Designing an antibody Fv against an ArsR family regulator

The target was a bacterial transcriptional regulator of the ArsR family.

Target sequence: MMDRSQVEKISKALADETRLMIFEAISGKAEMNCGEIVELRGITPATVSHHLKILQEAGLIECHRSGQFVYSSALRNTIKEYTRALSRMARGGKSSSSRRVSMRGH

Its site comprised helical residues from C34 to Q56, the intervening loop around G42 and T44, and a strand-and-loop region from I61 to S72.

Starting Fv: VH: DVQLVESGGGLVQPGGSRKLSCAASGFTFSSYEMHWVRQAPEMGLEWVAYISRSGLVTYYGDTVKGRFTISRDNPKNTLFLQMTSLRSEDTAMYYCARASPKGGSILGGMEYWGQGTSVTVSS VL: NIMLTQSPSSLAVSAGERVTMSCKSTQSLLLEFFEDDVLAWYQQKPGQSPKLLIYWASTRASGVPDRFTGSGSGTDFTLTINSVQPEDLAVYYCHQYYDPTTFGGGTKLEIK

Modelled complex:
Amino acid sequence: MMDRSQVEKISKALADETRLMIFEAISGKAEMNCGEIVELRGITPATVSHHLKILQEAGLIECHRSGQFVYSSALRNTIKEYTRALSRMARGGKSSSSRRVSMRGH
Amino acid sequence: DVQLVESGGGLVQPGGSRKLSCAASGFTFSSYEMHWVRQAPEMGLEWVAYISRSGLVTYYGDTVKGRFTISRDNPKNTLFLQMTSLRSEDTAMYYCARASPKGGSILGGMEYWGQGTSVTVSS
Amino acid sequence: NIMLTQSPSSLAVSAGERVTMSCKSTQSLLLEFFEDDVLAWYQQKPGQSPKLLIYWASTRASGVPDRFTGSGSGTDFTLTINSVQPEDLAVYYCHQYYDPTTFGGGTKLEIK
Repeated sequence: MMDRSQVEKISKALADETRLMIFEAISGKAEMNCGEIVELRGITPATVSHHLKILQEAGLIECHRSGQFVYSSALRNTIKEYTRALSRMARGGKSSSSRRVSMRGH
Repeated sequence: DVQLVESGGGLVQPGGSRKLSCAASGFTFSSYEMHWVRQAPEMGLEWVAYISRSGLVTYYGDTVKGRFTISRDNPKNTLFLQMTSLRSEDTAMYYCARASPKGGSILGGMEYWGQGTSVTVSS
Repeated sequence: NIMLTQSPSSLAVSAGERVTMSCKSTQSLLLEFFEDDVLAWYQQKPGQSPKLLIYWASTRASGVPDRFTGSGSGTDFTLTINSVQPEDLAVYYCHQYYDPTTFGGGTKLEIK
């Protein structure tokens, strides 16, 4: 179960339009290199590094180096657990009961 | 082999315009970010402009911003520098340079350089 | 804008001597995500185009002799030439590509 501290960290990491676009682009591929991120938003290496670091520290992406290239890939379990945690919070912590639907005559 | 050949230089009057070309061969041009760098006589290197692989992202040095436009024609393997409102301080050898590595400039410097084309701005 | 200050502006040495030259940046060139200092060194021999020597502060480009060594991090960088050769007569430039990109003023190396 993802705790509130981690939920907050992920929420903050995704609370930026550029970071959302970067995360979406990375998630749409098996992996993405830094040059492809520059093409998305026209941002400098310093800005790319800043955004990727935030996403990495939130556990949303990982990286690996292959020669002169650095590739990023999405950690899909992180976002899956995050959405589950949000859903639980939205139901006031109830996890077992089906939601009761009240049907009213008009 | 990797080759970058600049052309289009020459003598131009102050306030004039000039379009430089850089013909690329020996590599997949559209996979590389490109730069223009200039060097005034007996001076150091000055970065002029950057262009991304697709051509959609460009950056300029402060001394040329608003007057110069970098562009590329990927099907023709050609990089361009459109210069306008030329001044005497724009007198320099102009080099095109290929960023390294393939697919991203963040991981390396300017690996290959052309031999340059000279622009002289004089009345 | 990030400024790079190179020193000395020039120096002259005899062949076989060890040479060091400095490049100082007005801010850190370390990209935290990549864990690399995005600084390069170039050699420009008289009448020639620049040639990449070092990238990532300390990585030799392909075909560069091992007498060329880059070191340093953050804001302070050094190019060292162990046992200078006559063909090393050149101007050496440092170059940052952190945000967006600039060159240092150069260090001219002469061989006595």

Binder residues carry a VH or VL label and are numbered sequentially along each chain; unlabelled residues belong to the target. Each variant was compared with the baseline, the best design up to that point. All structures and binding outcomes were computational estimates, not measurements.

1. Swapping R to N at VH position 53 and F to H at VL position 34 was predicted to impair binding. VH R53 had formed a salt bridge with E39, and VL F34 had packed against C34, S49 and V70. The variant could not be placed reliably, but lost charge or lost hydrophobicity could have contributed.

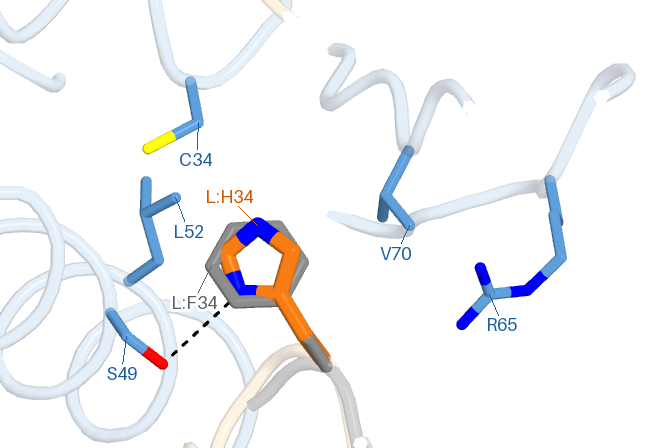
F to H at VL position 34 near C34, S49 and V70, with the old side chain gray, the new one orange and target residues blue. Throughout, dashed lines are the polar contacts of just the one model drawn; some don't hold up in repeat predictions, and the text doesn't count them.

2. Y to V at VL position 97 and Y to S at VL position 98 were predicted to improve binding, and became part of the baseline. VL V97 only grazed P45, as tyrosine had. VL S98 kept a backbone hydrogen bond with A46 but lost the packing there, so the contacts did not explain the gain.

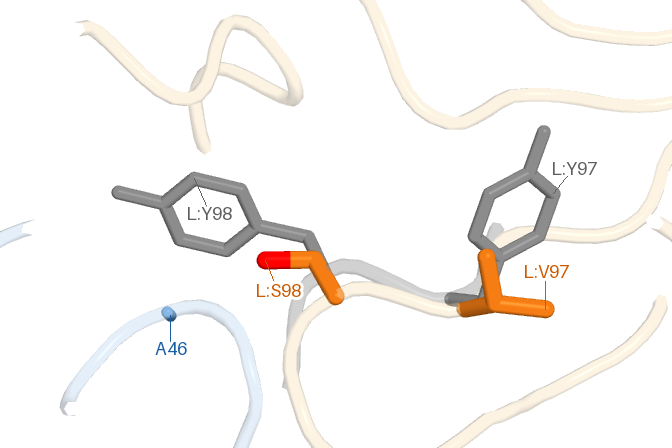
Y to V at VL position 97 and Y to S at VL position 98, with A46.

3. Together, R to V at VH position 53, Y to A at VH position 59, G to L at VH position 104 and F to L at VL position 34 were predicted to impair binding severely. No dependable structure emerged. The swaps removed the E39 salt bridge partner, a tyrosine hydrogen-bonded to the G42 and I43 backbone, and the ring against C34, V48 and V70.

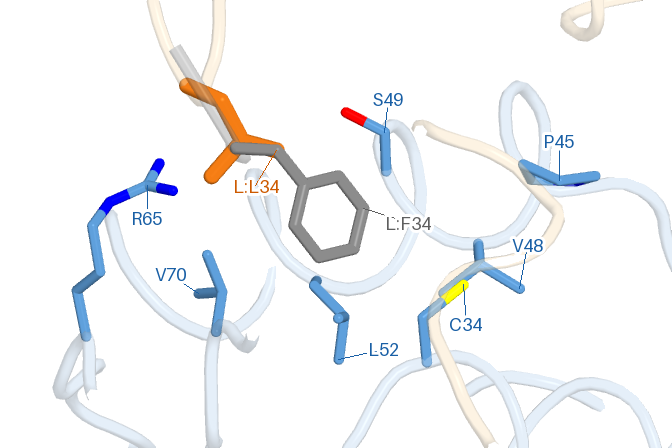
F to L at VL position 34, laid onto the earlier pose, near C34, V48 and V70.

4. The single swap of S to G at VH position 52 was predicted to improve binding and was retained. Serine's hydrogen bond to E39 disappeared, while the VH G104 backbone gained one to N33. Removing the side chain may have let the loops settle more favorably.

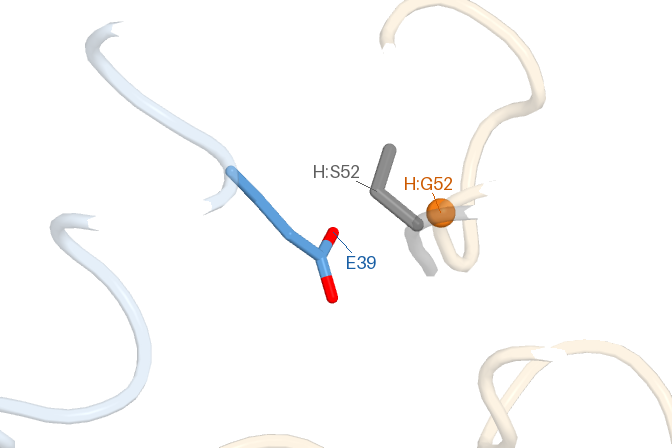
S to G at VH position 52, beside E39.

5. A variant with R to K at VH position 53, S to R at VH position 54, K to I at VH position 102 and E to K at VL position 32 was predicted to impair binding. VH K53 kept only a backbone hydrogen bond to E39, and the salt bridge passed to VH R54, perhaps an inadequate substitute. VH I102 packed against Q68, while VL K32 put a positive charge beside K53.

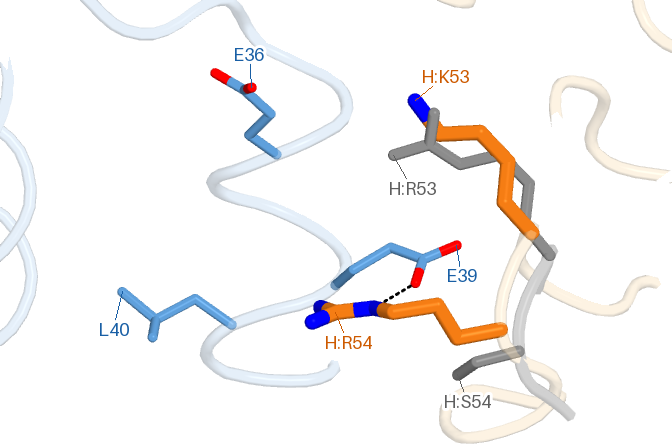
R to K at VH position 53 and S to R at VH position 54, near E36 and E39.

6. Changing G to R at VH position 103 and S to W at VH position 105 was predicted to impair binding. VH S105 had hydrogen-bonded to the Q68 backbone and lain against F69, whereas tryptophan contacted V38 and P45. Arginine, like glycine, scarcely reached F69. The added bulk may have displaced CDR-H3.

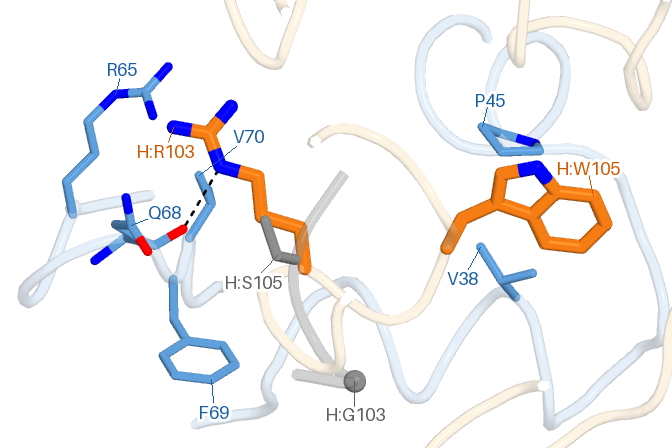
G to R at VH position 103 and S to W at VH position 105, near V38, P45 and F69, with the old binder laid onto the new pose.

7. On its own, P to D at VH position 101 was predicted to impair binding. Proline had rested against Q68, but aspartate merely brushed F69, and the VH G104 bond to N33 was lost. A charged group probably suited this spot less than a nonpolar ring.

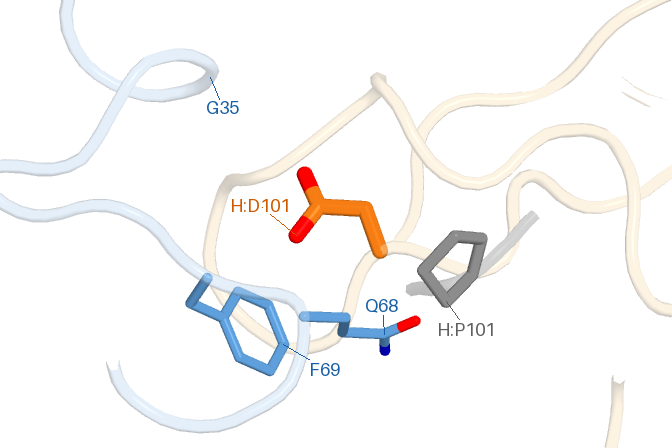
P to D at VH position 101, near Q68 and F69.

8. Combining Y to K at VH position 50, S to Y at VH position 54, S to R at VH position 105 and F to Y at VL position 33 was predicted to impair binding greatly. VH K50 made no stable contact, VH Y54 packed against E39, and VH R105 approached R65, a likely source of repulsion. VL Y33 gained a hydrogen bond to S72 but lost phenylalanine's contacts with C34, K53 and V70.

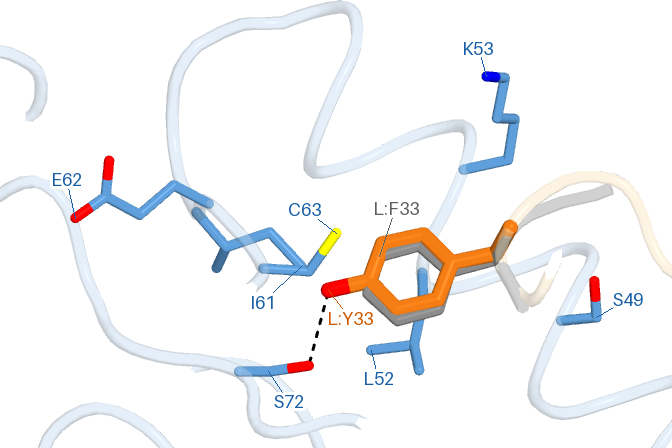
F to Y at VL position 33, among L52, I61, C63 and S72.

9. L to E at VH position 56 and E to D at VL position 32 were predicted to leave binding essentially unchanged, and were not kept. Neither residue at VH position 56 engaged the target steadily. The shorter VL D32 lost the packing against K53 but preserved the backbone hydrogen bond to S49.

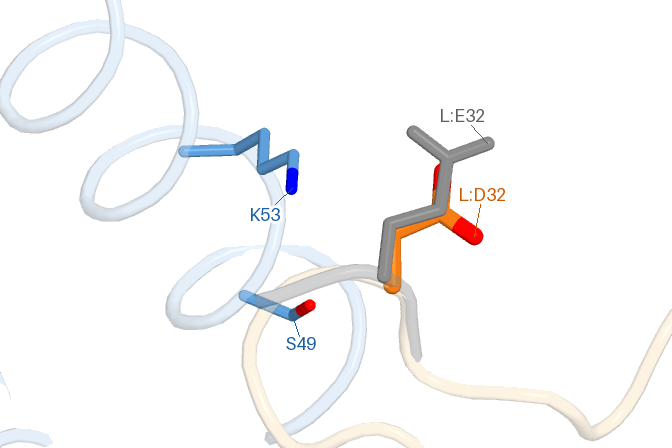
E to D at VL position 32, with S49 and K53.

10. Pairing P to F at VH position 101 with W to F at VL position 56 was predicted to improve binding, giving a new baseline. VH F101 kept proline's contact with Q68 and added F69, plausibly a favorable aromatic pairing. VL F56 still lay against Q68. The bond from VH G104 to N33 was lost, so it appeared dispensable.

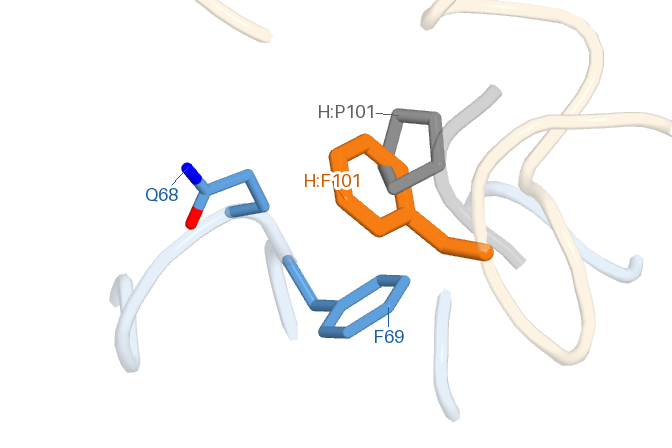
P to F at VH position 101, with Q68 and F69.

11. The swaps G to D at VH position 52 and S to G at VL position 98 were predicted to impair binding sharply. VH D52 pressed its negative charge against E39, and VH R53 lost its backbone hydrogen bond to that residue. Since VL G98 kept the bond with A46, repulsion was the likelier cause.

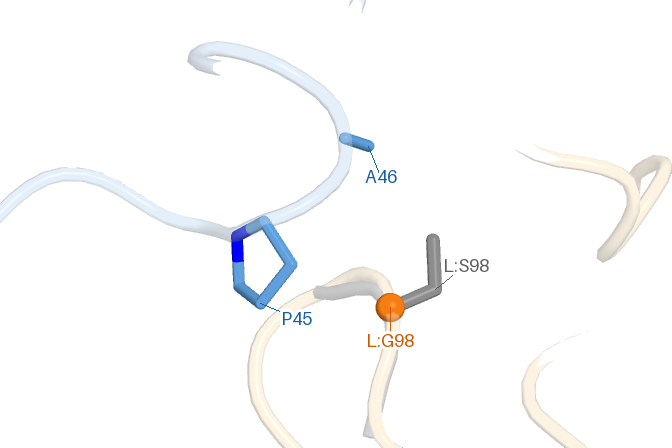
S to G at VL position 98, near P45 and A46.

12. Y to W at VH position 50, Y to T at VH position 59, D to Q at VL position 36 and Y to L at VL position 55 were predicted to improve binding, and all were carried forward. VH W50 packed against V38 and E39, which tyrosine had hardly reached. This may have outweighed the loss of hydrogen bonds from VH Y59 to the target's loop and of the salt bridge from VL D36 to R65. VL position 55 still had no lasting contact.

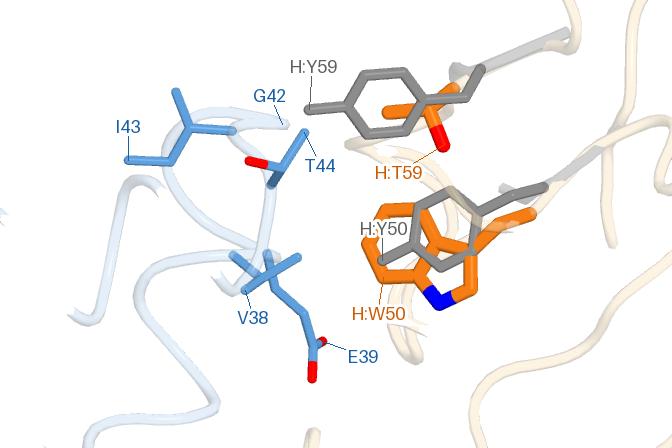
Y to W at VH position 50 and Y to T at VH position 59, near V38, E39 and G42.

13. Swapping I to V at VH position 106 and L to V at VL position 31 was predicted to impair binding severely. VH I106 had packed against V38, and VL L31 against P45, A46 and S49. The shorter side chains may have fallen short of these surfaces, although the modelled complex was too uncertain to tell.

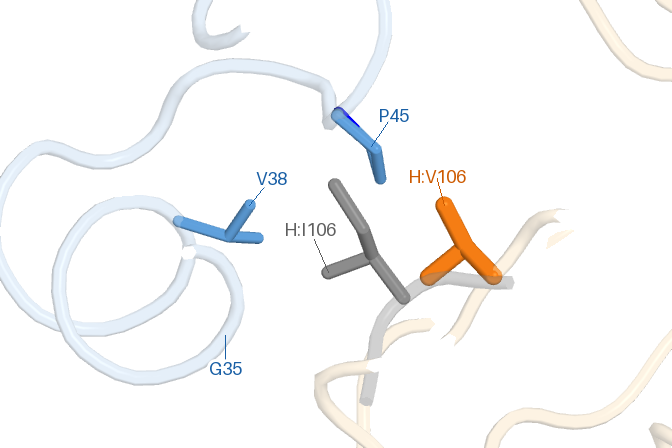
I to V at VH position 106, near G35, V38 and P45.

14. R to V at VH position 53, made alone, was predicted to impair binding greatly. Valine kept the backbone hydrogen bond and packing with E39, but the salt bridges to both E36 and E39 were gone. This pointed to arginine's charge and reach as important across the acidic pair.

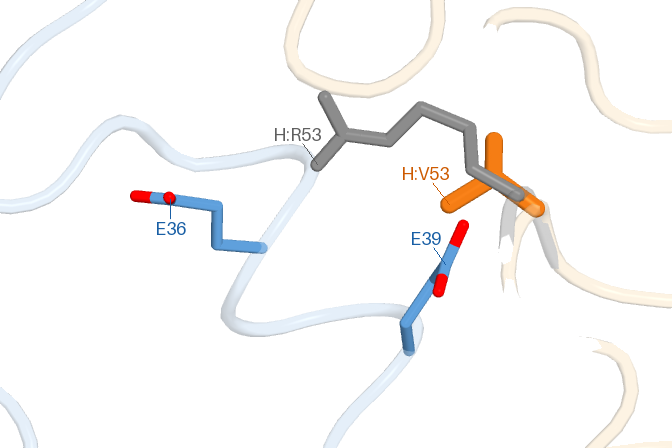
R to V at VH position 53, with E36 and E39.

15. With S to H at VL position 98 and T to S at VL position 101, predicted binding hardly changed, and the baseline stood. VL H98 added packing against A46 to the existing backbone bond. Neither residue at VL position 101 made a steady contact.

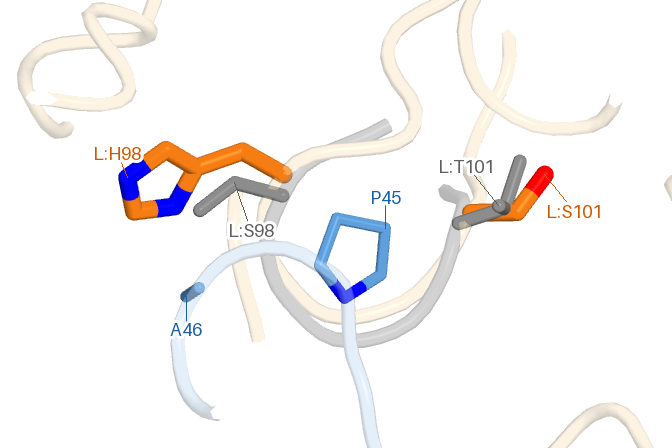
S to H at VL position 98 and T to S at VL position 101, with P45 and A46.

16. Jointly, S to G at VH position 105, F to H at VL position 34, V to W at VL position 97 and S to I at VL position 98 were predicted to impair binding substantially. VL H34 gained a hydrogen bond to S49 but lost V48 and L52, suggesting a poorer hydrophobic fit. VH G105 gave up packing against F69, VL W97 found no stable partner, and VL I98 lost the backbone bond with A46.

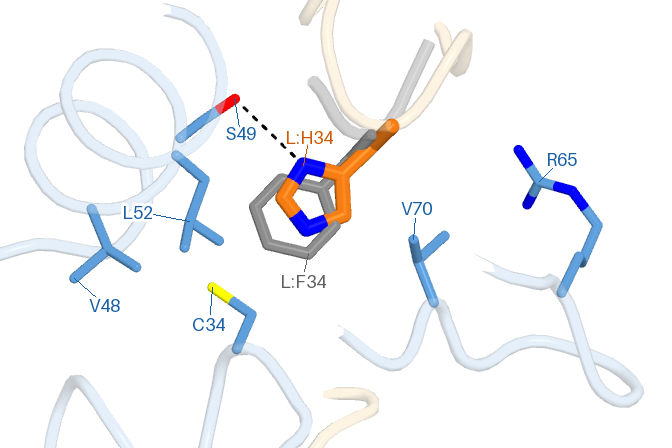
F to H at VL position 34, among C34, V48, S49, L52 and V70.

17. E to A at VH position 33 and S to H at VL position 98 were predicted to improve binding and were adopted. VH E33 had crowded the like-charged E39, whereas alanine stood clear. VL H98 again packed against A46. Given variant 15, relief of repulsion was the likelier explanation, though neither swap was tested alone.

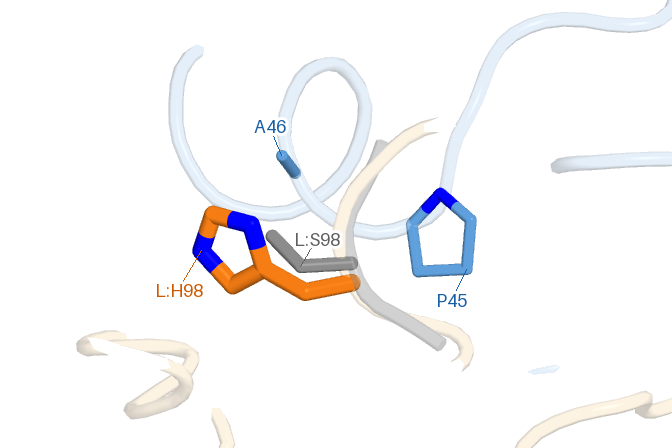
S to H at VL position 98, beside P45 and A46.

Variant 17 was the best design overall, with a confidently modelled interface and predicted binding far better than at the start.

Final Fv: VH: DVQLVESGGGLVQPGGSRKLSCAASGFTFSSYAMHWVRQAPEMGLEWVAWIGRSGLVTTYGDTVKGRFTISRDNPKNTLFLQMTSLRSEDTAMYYCARASFKGGSILGGMEYWGQGTSVTVSS VL: NIMLTQSPSSLAVSAGERVTMSCKSTQSLLLEFFEQDVLAWYQQKPGQSPKLLILFASTRASGVPDRFTGSGSGTDFTLTINSVQPEDLAVYYCHQVHDPTTFGGGTKLEIK

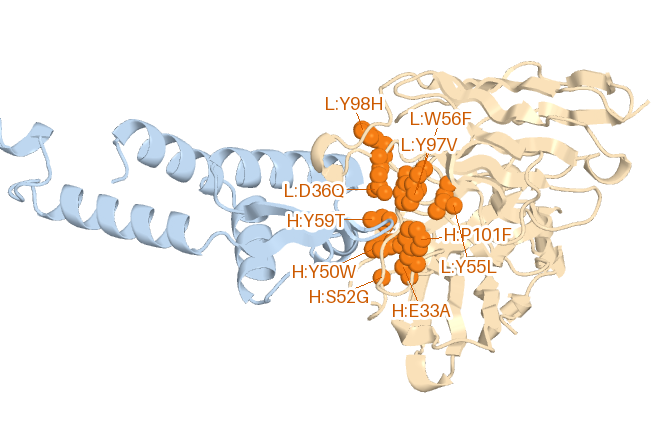
The final complex, with the target pale blue, the binder pale orange and side chains that differ from the start as orange spheres.

At the acidic E36 and E39, the predictions favored arginine at VH position 53 and glycine at VH position 52, both supported by single swaps. Combined swaps suggested tryptophan at VH position 50 against V38, a small neutral residue at VH position 33, and phenylalanine at VH position 101 against F69.

The largely hydrophobic surface of C34, V48, L52, I61, C63 and V70 appeared to suit phenylalanines at VL positions 33 and 34. The patch around P45 seemed to need full-length aliphatic side chains at VL position 31 and VH position 106, although these four positions were only changed alongside others. VL position 98 could hold its backbone bond with A46 as either serine or histidine.

The predictions argued against acidic residues next to E39 or at VH position 101, bulky or positive residues at VH position 105, and smaller or more polar replacements for the two CDR-L1 phenylalanines.